The target is a GIY-YIG nuclease family protein from a Betaproteobacteria bacterium.

Target sequence: MAHLSTRALAARARAAKRWYVYLILCRRGAIYTGIARNVAVRYAQHVAGTGARYTHANPPSCLLVKFACLNQSEASRMEAAIKRLAASDKRKLVDKTGATVRKLLFG

Starting nanobody, numbered sequentially along the chain: EVQLVESGGGLVQAGGSLRLSCAASGRTDDIYAMGWFRQAPGKERTFVARIWWDNGNTYYADSVKGRFTISRDNAKNTVYLQMNSLKPEDTAIYYCAAEVFAGSGVLEEYWGQGTQVTVSS

Every structure and binding effect described here came from computation rather than experiment.

Step 1 was the swap E109D, in the binder's CDR3, and predicted affinity increased. The glutamate had hydrogen bonded to target T97 and rested against T97 and A99. Aspartate, one carbon shorter, kept its hold on T97 and let go of A99. Perhaps the less flexible side chain made the same bond at lower cost. This became the working design.

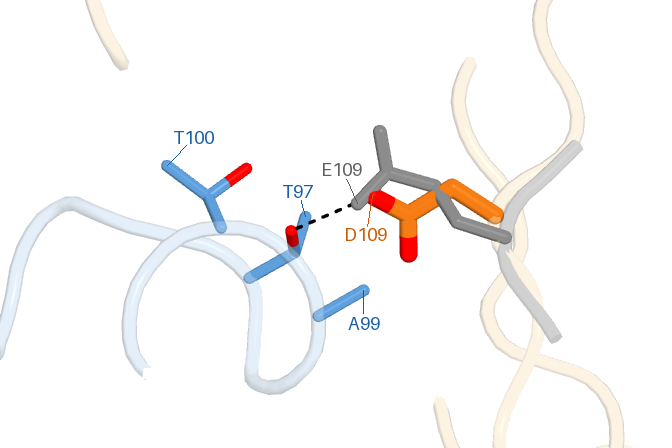
E109D near target T97, A99 and T100, with the old side chain in gray, the new one in orange and target residues in blue. Dashes in these pictures mark polar contacts in a single prediction; the text counts only contacts that most of the models share.

Step 2, Y32F in CDR1, outperformed the working design in silico. Tyrosine had lain against target Y20, K66 and A68 and hydrogen bonded to the K66 backbone. Phenylalanine kept the packing without that bond, while binder R27 lost touch with target R7. The ring apparently mattered more than the hydroxyl, which may not have repaid the cost of shedding its water. F32 was carried forward.

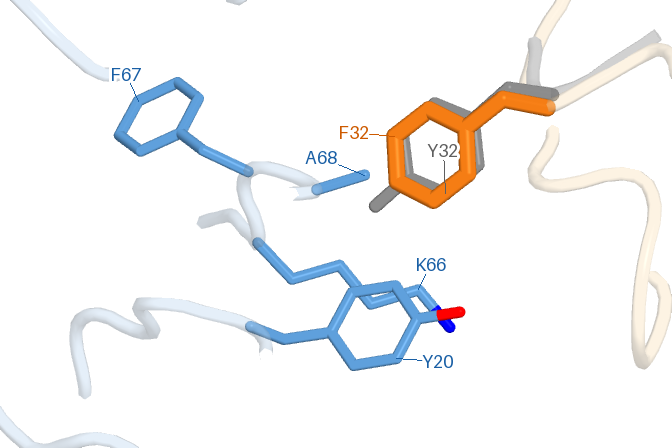
Y32F beside target Y20, K66, F67 and A68.

Step 3 combined D30L and F32D in CDR1 with F101L in CDR3, and predicted affinity fell sharply. Leucine at 30 still touched target A11 but could not replace the salt bridges to R14 and R18. Aspartate at 32 only grazed Y20 and A68, and leucine at 101 kept R18 but lost A68. Binder G103 gained a backbone hydrogen bond to target R14, but losing charge pairing and ring packing together probably outweighed it. All three were discarded.

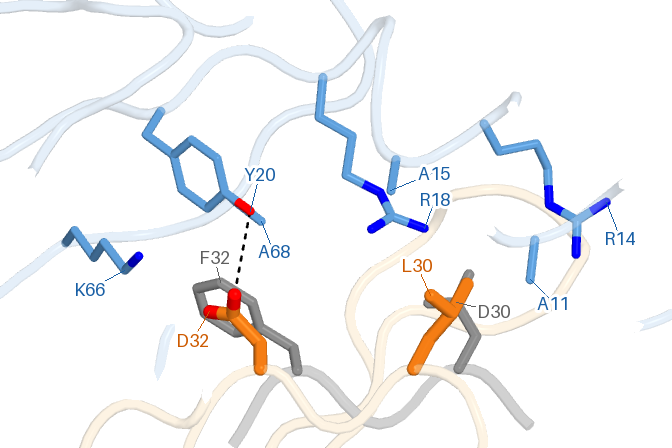
D30L and F32D among target A11, R14, A15, R18, Y20, K66 and A68.

In step 4, N55D in CDR2 left the ranking about level. Asparagine had made no lasting contact, whereas aspartate formed a salt bridge with target K66. That lysine was already paired with binder D54, so another partner may have added little. The working design kept N55.

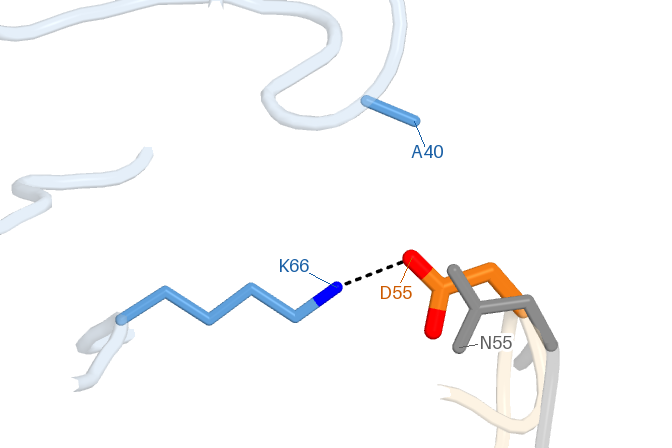
N55D with target A40 and K66.

Step 5 tried E99D in CDR3, and the variant ranked far lower. Glutamate had leaned on target T97 and reached the backbone of G98 with a hydrogen bond. Aspartate held neither, and the binder adopted a different pose. The charge was unchanged, so reach seems to have been what counted here. E99 stayed.

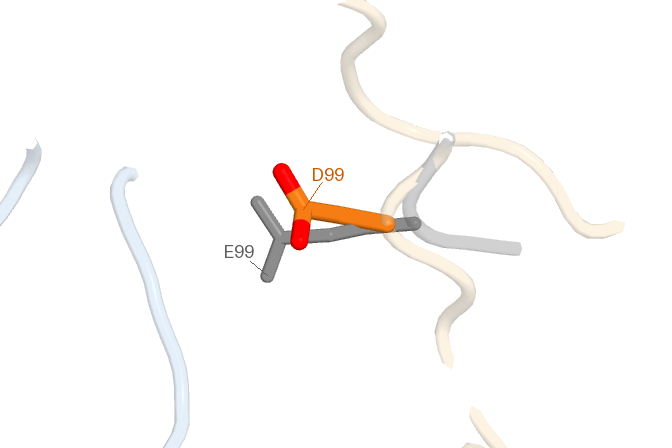
E99D, with the old binder laid onto the new pose and no target residue near enough to draw.

Step 6 brought together R50Q in CDR2 with E99N and G105M in CDR3. It underperformed badly in silico. R50 had hydrogen bonded to the backbone of target V94 and K96, E99 had engaged T97 and G98, and G105 had merely brushed L70. The variant could not be placed reliably, so its contacts were unknown. Shortening both backbone-binding side chains was a plausible cause, and none of the swaps was kept.

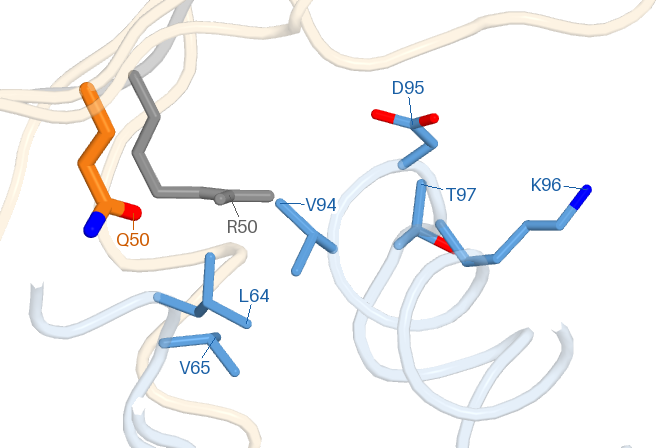
R50Q near target L64, V65, V94, D95, K96 and T97.

With step 7, G105I alone, predicted affinity hardly moved. Isoleucine turned the glancing contact with target L70 into hydrophobic packing, and binder F32 picked up target F67. However, binder D30 lost its salt bridge to target R14, so gains and losses may have cancelled. Glycine remained.

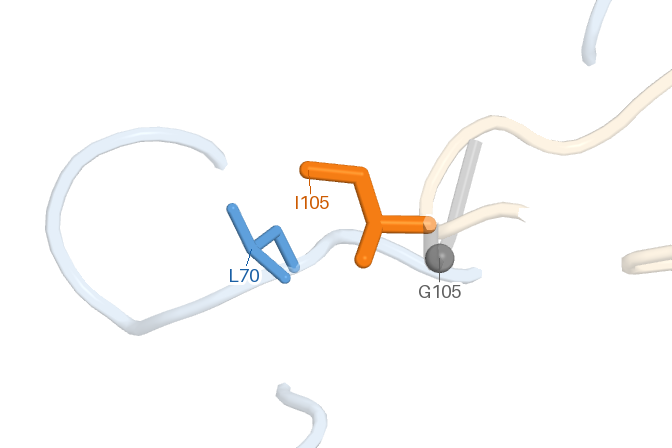
G105I next to target L70.

Step 8 made the swaps D30G, R50N and E99D, and ranked much lower. They removed the side chain that paired with target R14 and R18 and shortened those that reached the backbone around V94 to G98. No trustworthy pose emerged. Since E99D had been very costly alone, this said little about the other two, and the set was dropped.

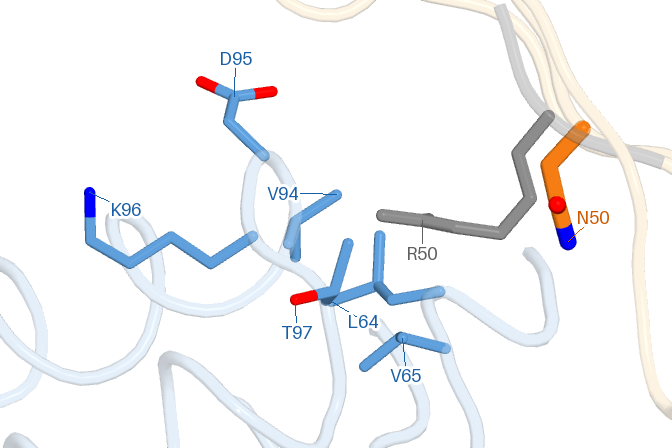
R50N alongside target L64, V65, V94, D95, K96 and T97.

Step 9 joined D30V and R50S with G103K in CDR3, and predicted affinity dropped steeply. Again the binder's placement was uncertain. Valine could not form D30's salt bridges, serine lacked R50's reach, and lysine put a positive charge where glycine had skimmed target R14. Any of these could have hurt, even with E99 intact. The working design stood.

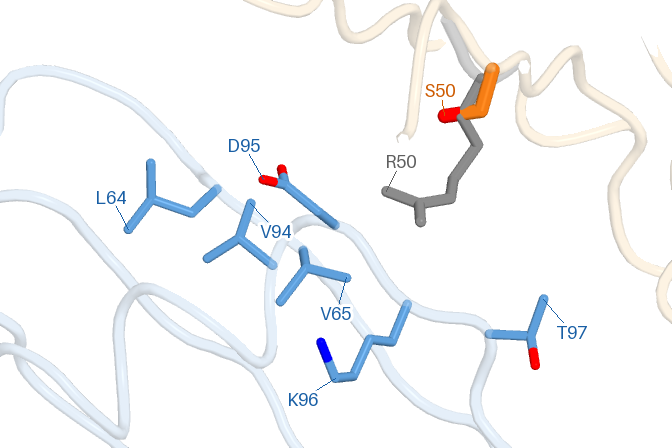
R50S, with the variant laid onto the earlier design's pose, near target L64, V65, V94, D95, K96 and T97.

Step 10 combined W52Y and N55D in CDR2 with G103N, and it ranked higher. Tyrosine preserved tryptophan's packing against target V65 and K66 and added a hydrogen bond to the K66 backbone. D55 again paired with K66, and N103 made a backbone hydrogen bond to target R14. Meanwhile, binder R50 traded its bond to the target's K96 backbone for one to L64 and settled against V65. The gain belonged to the set, and all three entered the working design.

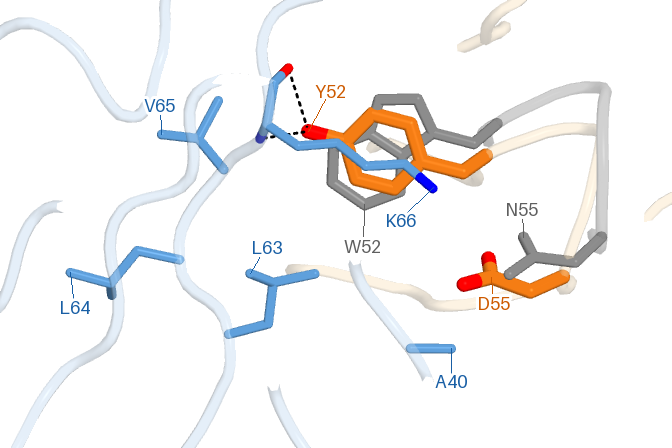
W52Y and N55D beside target A40, L63, L64, V65 and K66.

Step 11 was the reversal N103G, which performed about the same in silico. The backbone hydrogen bond to target R14 faded to a light touch, so it was apparently dispensable. With N55D also neutral earlier, W52Y became the likeliest source of the previous gain, though it was never tested alone. N103 was retained.

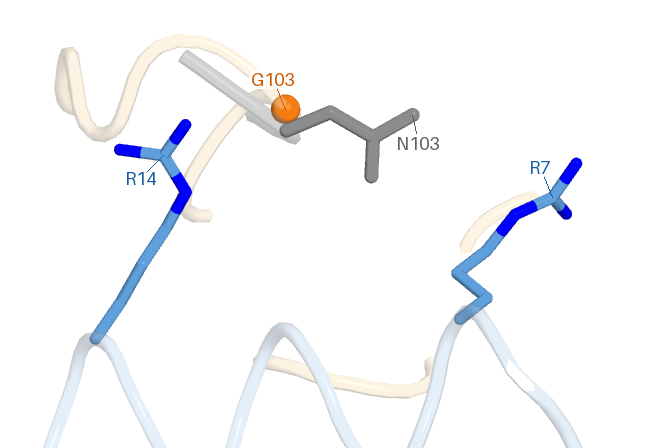
N103G with target R7 and R14.

Step 12, R27N in CDR1, made no real difference to predicted affinity. Neither residue held a persistent contact with the target, which suggested that this position contributed little. The swap was not adopted.

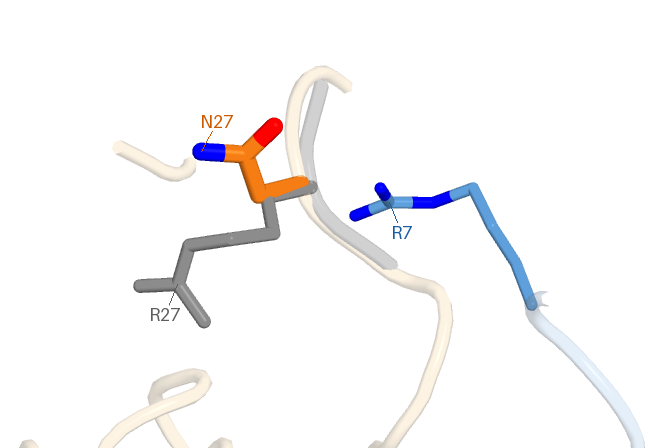
R27N near target R7.

Step 13 introduced D55S and N57V in CDR2 along with G105D, and the result ranked far below the working design. The salt bridge from 55 to target K66 disappeared, as did the one from binder D54, and valine lost N57's faint contact with target L63. D105 lay against target R14 and L70 and formed a salt bridge with R14, while binder R27 came close to the like-charged target R7. Leaving K66 without an acidic partner may have been the main cost. The swaps were set aside.

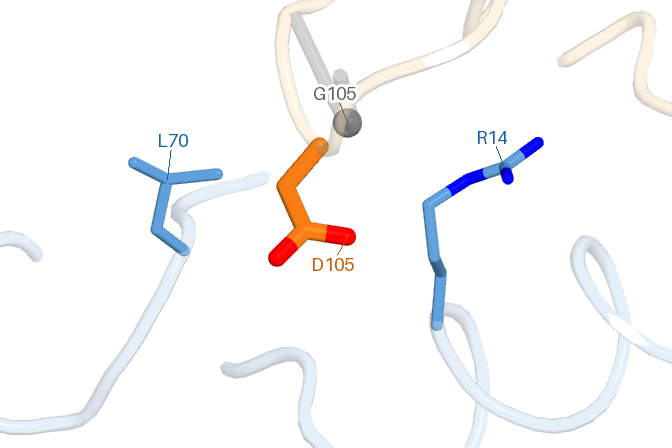
G105D with target R14 and L70.

In step 14, D29G and F32Y in CDR1 came with Y59I in CDR2, and predicted affinity decreased. Glycine gave up D29's packing and salt bridge with target R7. Y32 regained its bond to the K66 backbone, and isoleucine at 59 touched L63 and L64 instead of L64 and V94. Binder R50 swung from target L64 and V65 back to K96, and framework F47 gained contacts with target V94 and D95. The decline agreed with the earlier preference for F32, but the other swaps could have contributed. Nothing was carried forward.

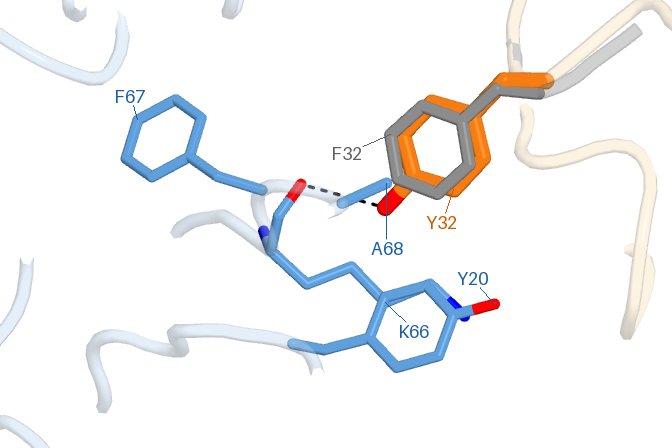
F32Y against target Y20, K66, F67 and A68.

Step 15 grouped Y59V with A102G and L107F in CDR3, and it ranked roughly even. Valine kept target L64 but lost V94, and glycine lost A102's backbone bond to R14. Phenylalanine at 107 packed against target R18 and A68, where leucine had only skirted A99. Elsewhere, binder R50 and E99 lost some contacts, while F32 and F37 gained some. New aromatic packing may have offset the losses, and the working design was unchanged.

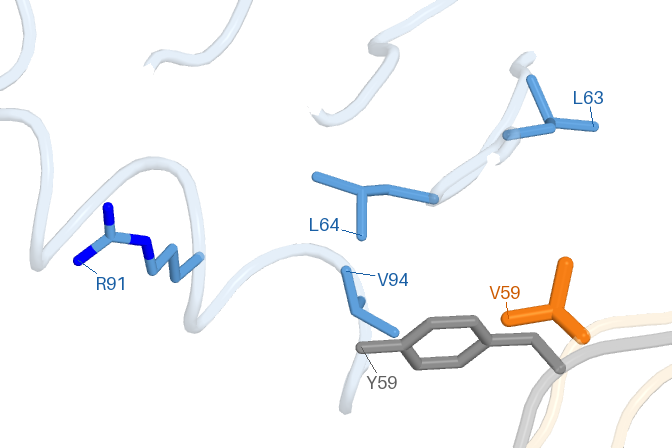
Y59V near target L63, L64, R91 and V94.

Step 16, with Y52L, Y59L and F101R, underperformed in silico. L52 touched target Y20 and K66 but lost V65 and the backbone hydrogen bond, and L59 kept only V94. R101 left target R18 and A68 for L70, possibly repelled by R18. The pose shifted, moving binder F32 from target Y20 and K66 toward R18, C69 and L70 and breaking binder D29's salt bridge with target R7. Removing three rings together probably loosened the fit, and the variant was not kept.

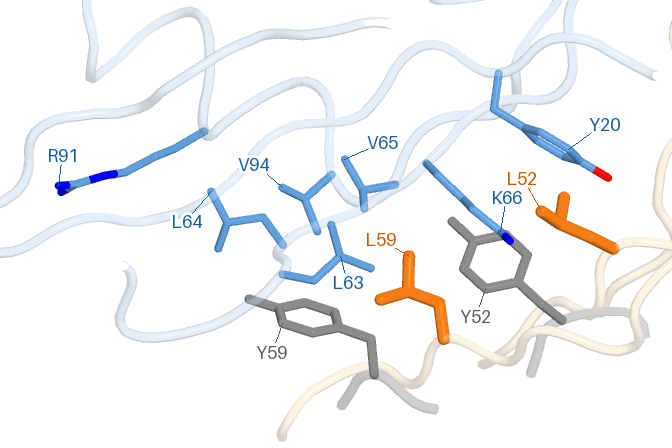
Y59L and Y52L among target Y20, L63, L64, V65, K66, R91 and V94.

The best design overall was therefore the one from step 10, carrying Y32F, W52Y, N55D, G103N and E109D. It ranked far higher than the start, with a confidently predicted interface.

Final sequence: EVQLVESGGGLVQAGGSLRLSCAASGRTDDIFAMGWFRQAPGKERTFVARIYWDDGNTYYADSVKGRFTISRDNAKNTVYLQMNSLKPEDTAIYYCAAEVFANSGVLEDYWGQGTQVTVSS

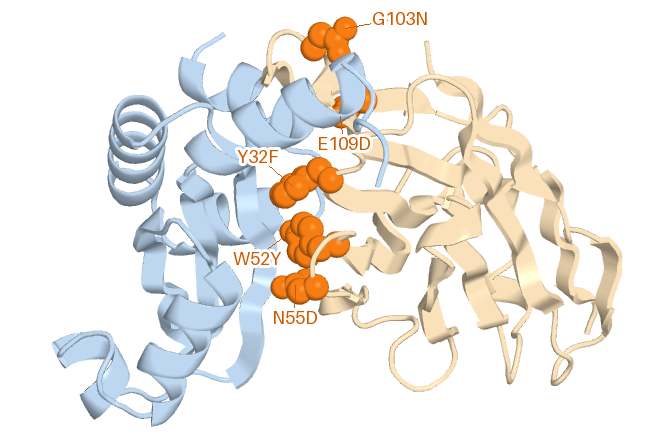
The final complex, with the target in pale blue, the binder in pale orange and side chains that differ from the start as orange spheres.

So what did this target want? Over its strand residues Y20, V65, K66 and A68, the predictions favored aromatic binder side chains: phenylalanine at 32 and, less certainly, tyrosine at 52 and phenylalanine at 101. Along the target's stretch from V94 to G98, they favored polar side chains of the appropriate length: glutamate at 99, aspartate at 109 and probably arginine at 50, which was only ever changed with other residues. The preferred designs also met target R7, R18 and K66 with acids at binder positions 29, 30 and 54, supported by 55.

Binder positions 27 and 103 tolerated the single swaps tried, and 105 accepted isoleucine. The predictions argued most clearly against shortening E99 and, from combined swaps, against stripping the aromatic rings, shortening R50 or leaving the target's positive charges unpaired. An extra hydrogen bond or salt bridge was not enough by itself to raise predicted affinity.